# Fitting a helical minibinder to a Hoeflea UPF0102 protein

The starting design is a 79-residue minibinder with three helices. It lays mainly its second and third helices against a largely hydrophobic surface of its target, the UPF0102 protein HOE425_333191 from Hoeflea.

Target sequence: MSAGDRLDRKRRSERKGRRAEWFAAMALMLKGYRIVALRYRTPLGEIDIVARKRDLIAFIEVKARRDLASGVDAVSYSAQRRIQAAGELFIGRQPASASLSWRHDIIVVSPWKWPVHLKDAF

Starting binder: DREKKRRFLERFREFAREFLELDPGFDEEDREGFVAFMRDFARRAMREAEEDGEDIVEVGERLLRAFRRLRRAFRRERR

Here is the predicted structure of the unmutated complex.
């Protein structure tokens, strides 16, 4: 396998992962959210989608189901802590942060149905 | 009315075709899923606009602008 082939597979894998985030982001926009950031990275952690509706910031974790038999793994405690720490950094960098509220949500993306939005999941 | 609904659906169909052409990495399952998702999205958006008394053409243009911004963000995100 050549180096070019490995790079192409990595890029395809990254695009497939982003497609679930694409569907989640579109579902959020239908609900009136504005997408503020995709894959917001900090030294403390990464947030899949940062979305805003009025003064509410929703930090979104995207979970993909591949088929009807598959379950969706819970977000581990360590992942929750990293996401929460990254969210605090995001909030602290916003203008007028004292007027914001925020929430941690999960969106489950399935190939056979509309995405499911689990508000205040952790 | 019927003409506004037809224009709305046509705009979303055009967007879906453009999206699929710009990302040739979609496999057949992803393409089918995207088309189904966009169809369901358009139907839901029309229902909401009608229930809220909003002009569906204006709602559609707002959503399509947001989608174009989202597509640009995905392309700029290089790691």
């Amino acid at each position: 396998m050549s180096a070019g082939d490995r790079l192409d597979r990595k890029r395809r894998s990254e695009r497939k992962g982003r497609r679930a985030e694409w569907f989640a982001a579109m579902a959020l926009m239908l609900k009136g959210y504005r997408i503020v950031a995709l894959r917001y990275r900090t030294p403390l952690g990464e947030i899949d989608i940062v979305a805003r509706k009025r003064d509410l910031i929703a930090f979104i974790e995207v979970k993909a189901r591949r088929d009807l038999a598959s379950g969706v793994d819970a977000v581990s405690y360590s992942a929750q802590r990293r996401i929460q720490a990254a969210g605090e950094l995001f909030i602290g960098r916003q203008p007028a942060s004292a007027s914001l509220s925020w929430r941690h949500d999960i969106i489950v993306v399935s190939p056979w149905k509309w995405p499911v939005h689990l508000k205040d999941a952790f | 009315d019927r003409e506004k609904k037809r224009r709305f659906l046509e705009r979303f169909r055009e967007f879906a075709r453009e999206f699929l052409e710009l990302d040739p990495g979609f496999d057949e399952e992803d393409r089918e899923g995207f088309v189904a998702f966009m169809r369901d999205f358009a139907r839901r958006a029309m229902r909401e606009a009608e229930e809220d008394g909003e002009d569906i053409v204006e709602v559609g243009e707002r959503l399509l602008r947001a989608f174009r911004r989202l597509r640009r963000a995905f392309r700029r995100e290089r790691r």

On binder helix 2, Phe34, Phe37, Met38 and Phe41 cover the target's Phe23, Met26, Leu30 and Trp114. On helix 3, Phe67, Leu70 and Phe74 meet a neighboring patch that includes target Trp22, Met29 and Leu38. At the edge, binder Asp23 and Asp30 form salt bridges with target Arg19.

All structures and binding outcomes here are computed, and none has been checked by experiment. Mutations are always in the binder, and each mutant is compared with the parent sequence, meaning the best design up to that point.

## The contact faces of helices 2 and 3

What follows from changing alanine 73 to methionine, on helix 3?

Computed binding goes up, and this mutant becomes the parent sequence. Alanine only grazes target Leu38, whereas methionine lies against Ile35, Ala37 and Leu38 on a target strand. Binder Arg71 also gains contact with target Trp22. The longer, flexible side chain probably covers a nonpolar patch that a methyl group leaves exposed.

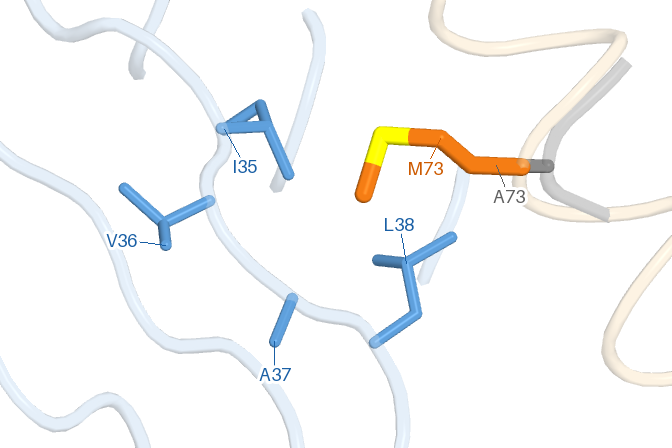
Alanine 73 to methionine, with the old side chain in gray, the new one in orange, and target Ile35, Val36, Ala37 and Leu38 in blue. Dashes in these pictures mark polar contacts in a single prediction; a bond that most other predictions lack is treated as absent in the text.

How does a mutant fare that combines glycine 33 to methionine, phenylalanine 34 to leucine, aspartate 40 to valine and phenylalanine 74 to leucine?

It ranks far lower and is dropped. In the parent sequence, Gly33 skims target Phe23, Phe34 meets target Phe23 and Met26, and Asp40 rests against target Trp114, all from helix 2. Phe74, on helix 3, contacts target Glu21, Trp22 and Leu38. The mutant cannot be placed reliably on the target, so its contacts are unknown. Losing aromatic surface may matter, but no single mutation can be blamed.

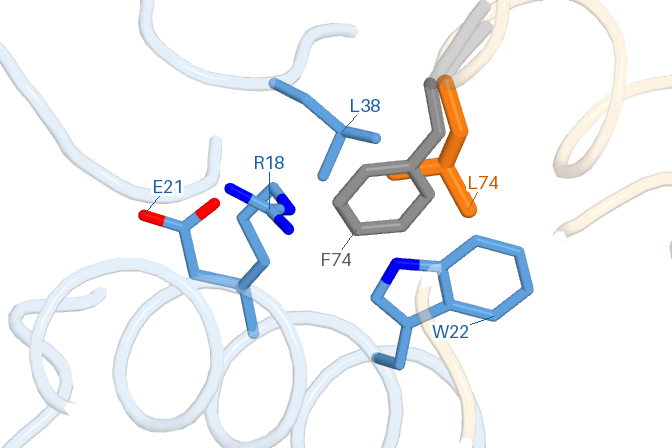
Phenylalanine 74 to leucine, near target Arg18, Glu21, Trp22 and Leu38.

What about leucine 70 to isoleucine together with glutamate 77 to aspartate, both on helix 3?

The pair is predicted to diminish binding greatly, and the parent sequence stays. Leu70 sits among target Trp22, Ala25, Met29, Ile35 and Leu38, while Glu77 touches target Leu38 and pairs with target Arg41. The mutant yields no trustworthy bound model. Isoleucine branches closer to the backbone and may fit this site poorly, and aspartate has less reach than glutamate. Even chemically conservative mutations can be costly together.

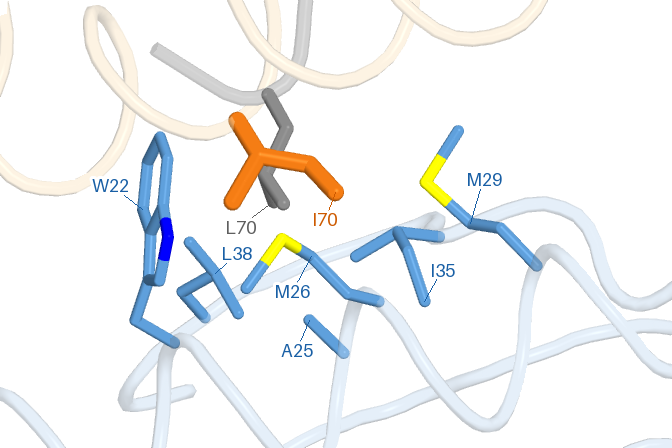
Leucine 70 to isoleucine, among target Trp22, Ala25, Met26, Met29, Ile35 and Leu38.

What is the effect of phenylalanine 34 to tyrosine, aspartate 40 to glutamate, glutamate 48 to arginine and glutamate 77 to tyrosine?

This mutant is predicted to bind more tightly, and all four mutations join Met73 in the parent sequence. On helix 2, Tyr34 keeps target Phe23 and trades target Met26 for Arg19, while Glu40 stays against target Trp114. Arg48 donates a hydrogen bond to the backbone of target Leu30, a residue that glutamate hardly reached. Tyr77 gives up the salt bridge to target Arg41 and only brushes Leu38.

Elsewhere, binder Asp23 picks up target Arg15 and Arg18, and binder Ala66 meets target Met29, while binder Phe26 and Asp30 stop pressing against target Arg19. The new hydrogen bond is a plausible contributor, but the effects cannot be separated.

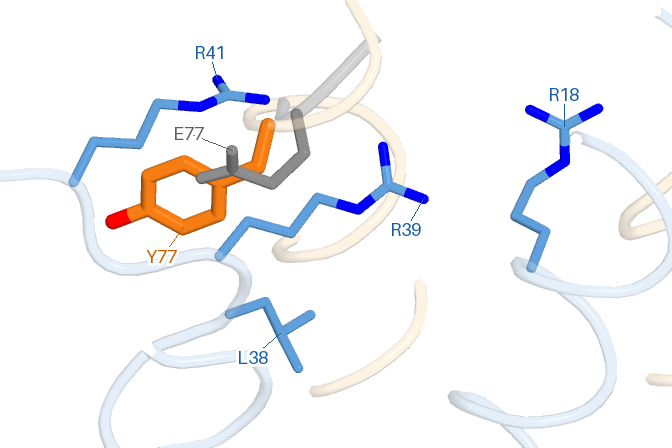
Glutamate 77 to tyrosine, with target Arg18, Leu38, Arg39 and Arg41.

Where does a mutant rank with tyrosine 34 to valine, arginine 44 to methionine, leucine 70 to tyrosine and methionine 73 to phenylalanine?

It falls far below the parent sequence and is discarded. The mutations remove the helix 2 ring that meets target Arg19 and Phe23, and replace the arginine lying along target Leu30 and Trp114. On helix 3, they put bulky rings where Leu70 and Met73 fit against target Ile35 and Leu38. Crowding there and lost coverage on helix 2 are both possible, though no dependable model of the complex emerges to show either.

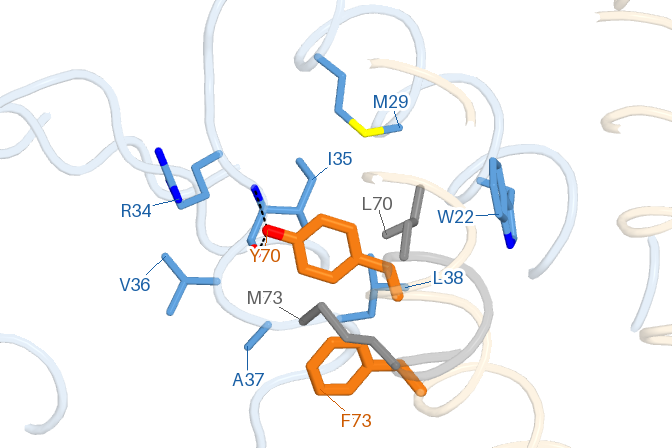
Leucine 70 to tyrosine and methionine 73 to phenylalanine, facing target Trp22, Met29 and the stretch from Arg34 to Leu38.

## Helix 2 and the arginine-rich edge

Does changing aspartate 30 to glutamate, early in helix 2, make a difference?

Computed binding is about the same, so Asp30 remains. Aspartate forms salt bridges with target Arg15 and Arg19. Glutamate loses the first but keeps the second and lies along Arg19. Either acid appears to suit this positively charged edge.

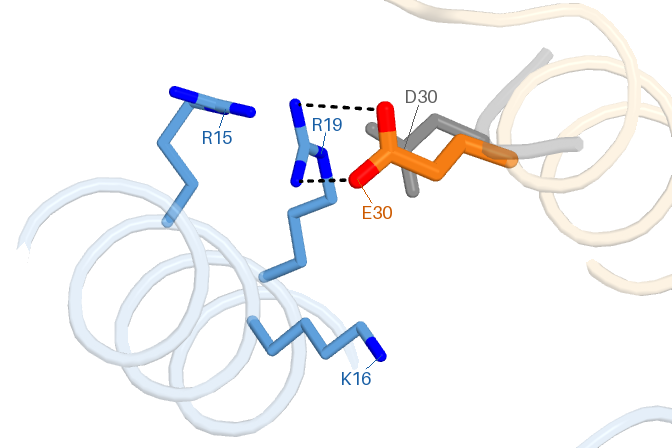
Aspartate 30 to glutamate, beside target Arg15, Lys16 and Arg19.

And if the mutations are aspartate 30 to tryptophan and leucine 63 to methionine?

The mutant is predicted to bind more weakly, and neither is kept. Trp30 exchanges the salt bridges for contact with target Phe23, Val109 and Pro111, while Met63 on helix 3 touches target Leu30 as leucine did. Binder Asp27 now pairs with target Arg19, but binder Asp23, Tyr34 and Ala66 lose target Arg18, Arg19 and Met29, respectively. The added nonpolar contact may not repay these losses, although Met63 could share responsibility.

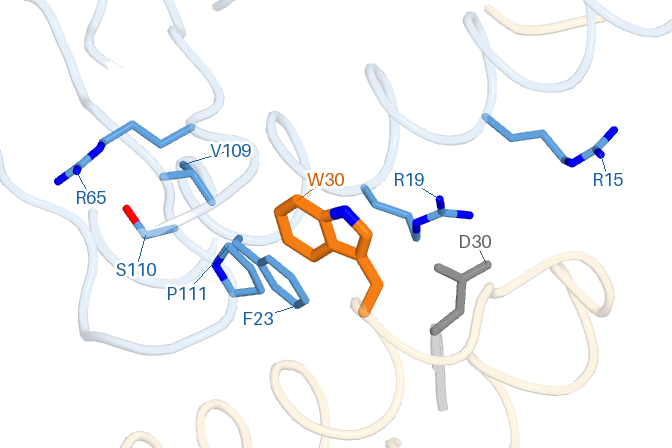
Aspartate 30 to tryptophan, with target residues including Arg15, Arg19, Phe23, Val109 and Pro111.

What happens on helix 2 with tyrosine 34 to aspartate and phenylalanine 41 to threonine?

Computed binding goes down sharply, and the parent sequence stands. Asp34 still meets target Arg19 and Phe23 and even adds a salt bridge to Arg19. Thr41, however, reaches only target Leu30, where phenylalanine also spanned Met26 and Trp114. Binder Phe26 gains target Arg19 and Trp22, and binder Asp23 leaves target Arg15. A likely reading is that a new charge pair cannot make up for removing two rings from a hydrophobic face.

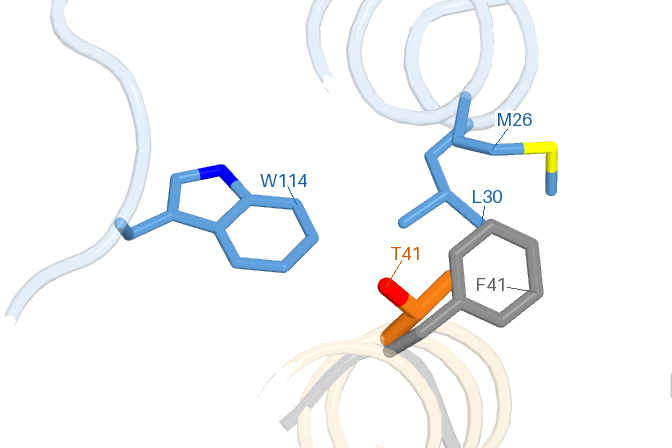
Phenylalanine 41 to threonine, opposite target Met26, Leu30 and Trp114.

## Helix 3 and the loop after helix 1

How does the design respond to tyrosine 77 to lysine, at the end of helix 3?

Its rank is essentially unchanged, and Tyr77 stays. Lysine makes fuller contact with target Leu38 than tyrosine does, while binder Asp23 loses its salt bridge to target Arg18. This peripheral position seems to accept quite different side chains.

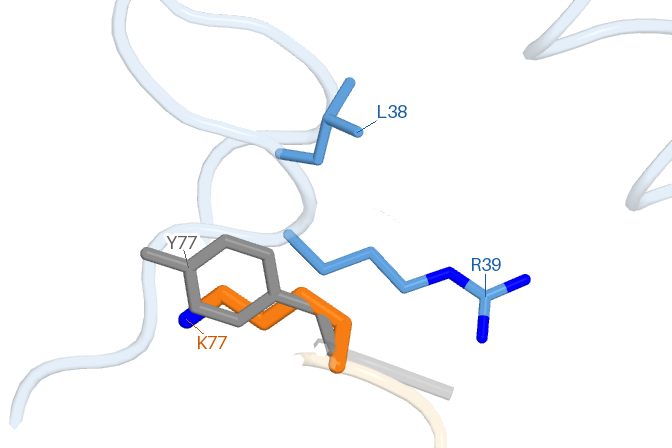
Tyrosine 77 to lysine, next to target Leu38 and Arg39.

What comes of aspartate 23 to glutamate in the loop, with arginine 78 to aspartate in the tail?

The combination is computed to be roughly neutral and is not adopted. Glu23 keeps the salt bridge to target Arg18 but leaves Arg15. Asp78 also pairs with target Arg18, where Arg78 had no lasting partner, and binder Tyr34 loses target Arg19. Exposed salt bridges often add little because water already solvates the charges well, which may apply here.

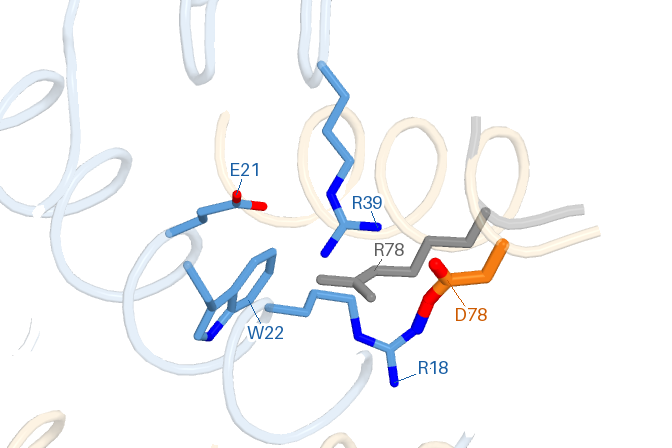
Arginine 78 to aspartate, with target Arg18, Glu21, Trp22 and Arg39.

Does glycine 25 to leucine, in the same loop as Asp23, shift the prediction?

Computed binding hardly moves, so glycine is retained. Leucine lies against target Arg15 and Arg18, whereas glycine only skirted Arg15. Binder Phe26 settles against target Arg19 and Trp22, and binder Asp30 against Arg19, but binder Asp23 and Tyr34 lose contact with target Arg15 and Arg19, respectively. The edge appears to exchange one comparable arrangement for another.

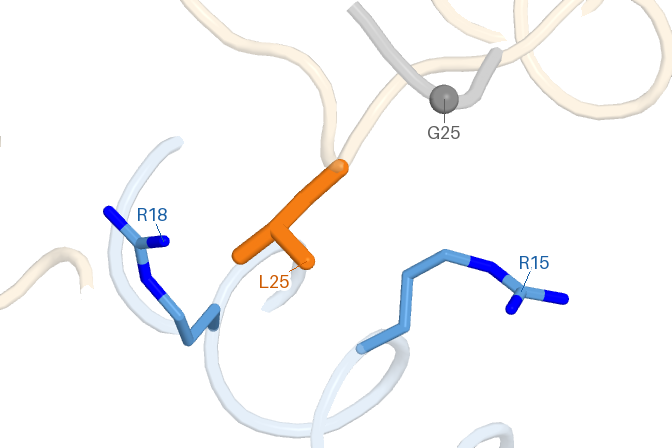
Glycine 25 to leucine near target Arg15 and Arg18, with the old binder superimposed on the new pose.

What does arginine 71 to lysine do on helix 3?

The mutant ranks about level with the parent sequence, which is kept. Both side chains rest against target Trp22, and both offer its ring a hydrocarbon stem with a positive tip, which probably explains the tie. Binder Tyr77 gains target Arg39, while the bridge from binder Asp23 to target Arg18 disappears.

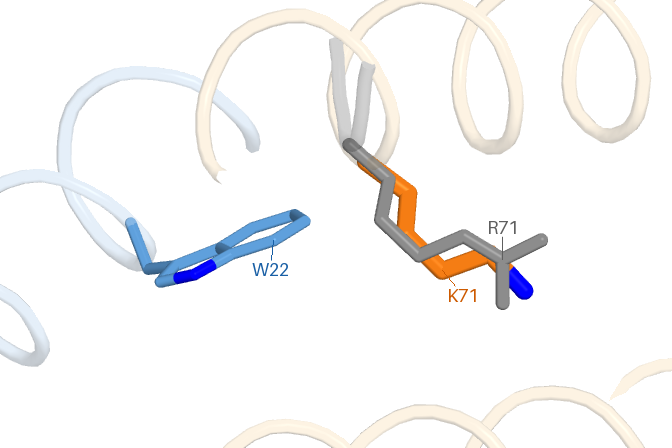
Arginine 71 to lysine, beside target Trp22.

## Around the target's Trp22 and Met26

What results from phenylalanine 67 to asparagine, in the middle of the helix 3 contact face?

The mutation is computed to be unfavorable, and Phe67 stays. Phenylalanine spans target Trp22 and Met26, but asparagine reaches only Trp22. At the edge, binder Phe26 and Asp30 replace Tyr34 against target Arg19, and binder Asp23 loses target Arg15 and Arg18. As the only mutation, it carries the loss, probably because a small polar amide covers this nonpolar surface poorly.

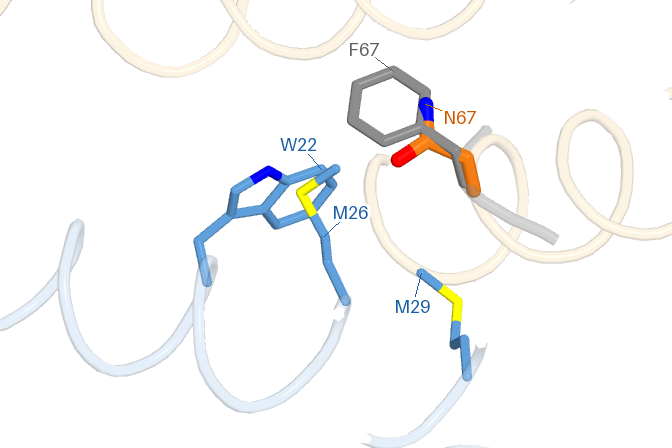
Phenylalanine 67 to asparagine, facing target Trp22, Met26 and Met29.

How do phenylalanine 26 to methionine in the loop and alanine 36 to glutamate on helix 2 affect the design?

Together they are predicted to boost binding, and both enter the parent sequence. Neither position holds a consistent target contact before or after. Binder Phe19 shifts from target Trp22 to target Met26, and binder Asp23 loses its bridge to target Arg18. These contacts do not explain the gain, though an indirect effect on the binder's own shape is possible.

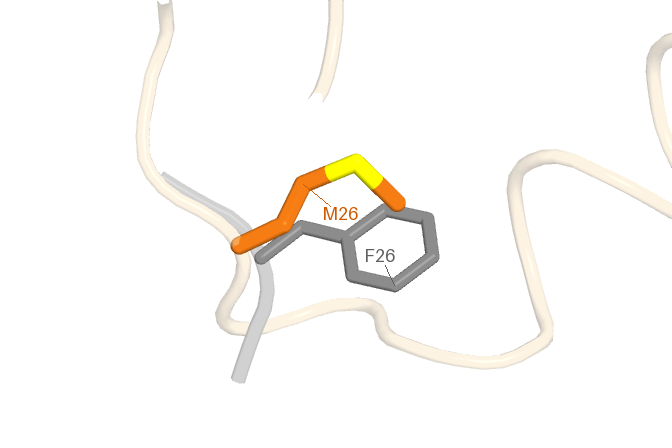
Phenylalanine 26 to methionine, with no target residue near enough to be drawn.

What is the outcome of phenylalanine 19 to tyrosine on helix 1 with isoleucine 56 to proline on helix 3?

The mutant is predicted to bind far more weakly and is set aside. Phe19 contacts target Phe23 and Met26, whereas Tyr19 meets target Trp22. Binder Phe15 and Phe37 also lose target Met26, and binder Leu22 loses target Trp22, despite new contacts elsewhere with target Arg19 and Trp112. Position 56 has no regular target partner in either design, but proline lacks the backbone hydrogen used in helical bonding and may disturb the fold. Its effect cannot be separated from that of the tyrosine hydroxyl.

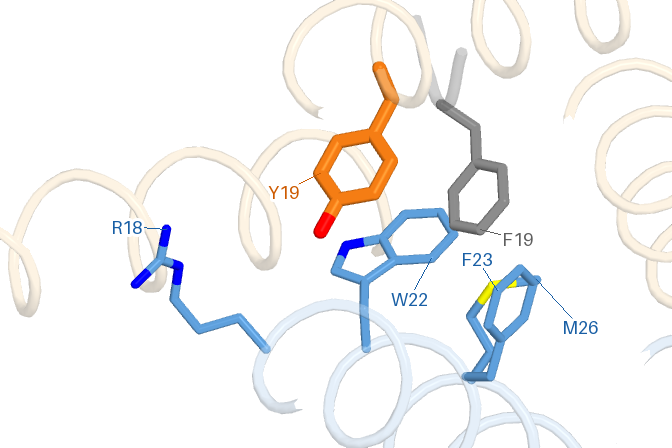
Phenylalanine 19 to tyrosine, with target Arg18, Trp22, Phe23 and Met26.

How does a mutant with lysine 5 to aspartate and phenylalanine 74 to methionine compare?

Computed binding holds about steady, and neither mutation is carried forward. Position 5, on helix 1, does not engage the target with either charge. Met74 keeps phenylalanine's contacts with target Trp22 and Leu38 and loses Glu21, suggesting that a sizable nonpolar side chain can serve here without a ring.

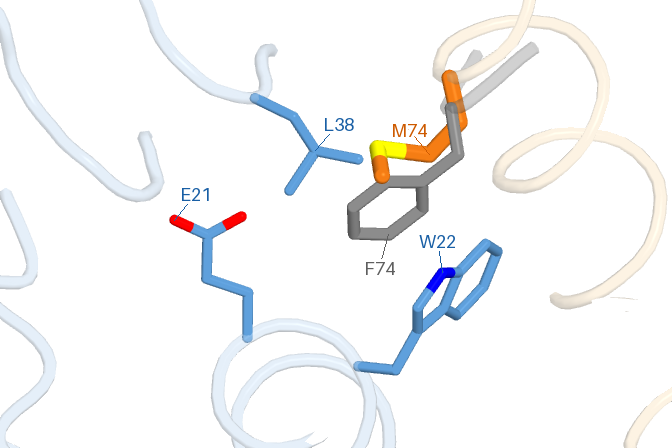
Phenylalanine 74 to methionine, beside target Glu21, Trp22 and Leu38.

## The interface as a whole

The best design ranks far higher than the starting one. It carries alanine 73 to methionine, phenylalanine 34 to tyrosine, aspartate 40 to glutamate, glutamate 48 to arginine, glutamate 77 to tyrosine, phenylalanine 26 to methionine and alanine 36 to glutamate.

Final binder: DREKKRRFLERFREFAREFLELDPGMDEEDREGYVEFMREFARRAMRRAEEDGEDIVEVGERLLRAFRRLRRMFRRYRR

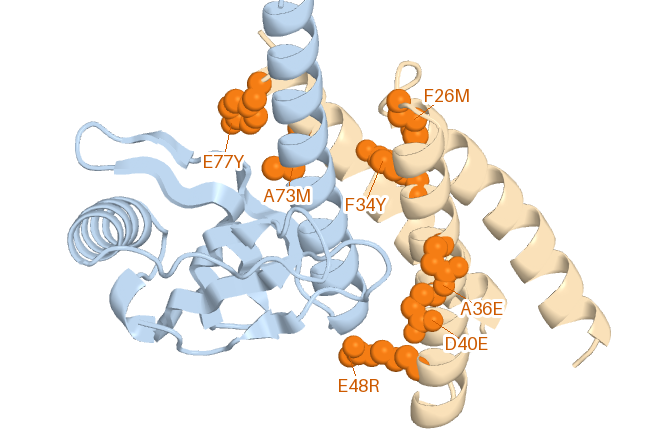
The whole final complex, with the target in pale blue, the binder in pale orange and the side chains that differ from the start as orange spheres.

The predictions favor broad hydrophobic coverage of the target helix from Trp22 to Leu30, the adjoining strand and Trp114. On binder helix 3, that means phenylalanine at 67, leucine at 70, methionine rather than alanine at 73, and phenylalanine or methionine at 74. On helix 2, it means aromatic rings at 34, 37 and 41, supported by Phe15, Phe19 and Leu22 from helix 1. Among these, only the preferences at 67 and 73 come from single mutations, and the rest are inferred from contacts or combined changes.

Near target Arg15 and Arg19, the favored designs keep acids at binder positions 23 and 30, where either length is tolerated. Binder positions 25, 71, 77 and 78 allow some variation. Binder Arg48 is a less certain asset, since in the final model it lacks the earlier hydrogen bond and lies near the like charge of target Lys53. The predictions argue against small polar residues in the hydrophobic center, and suggest caution about reshaping Leu70, replacing the acid at 30 with a bulky ring, or putting proline into a helix.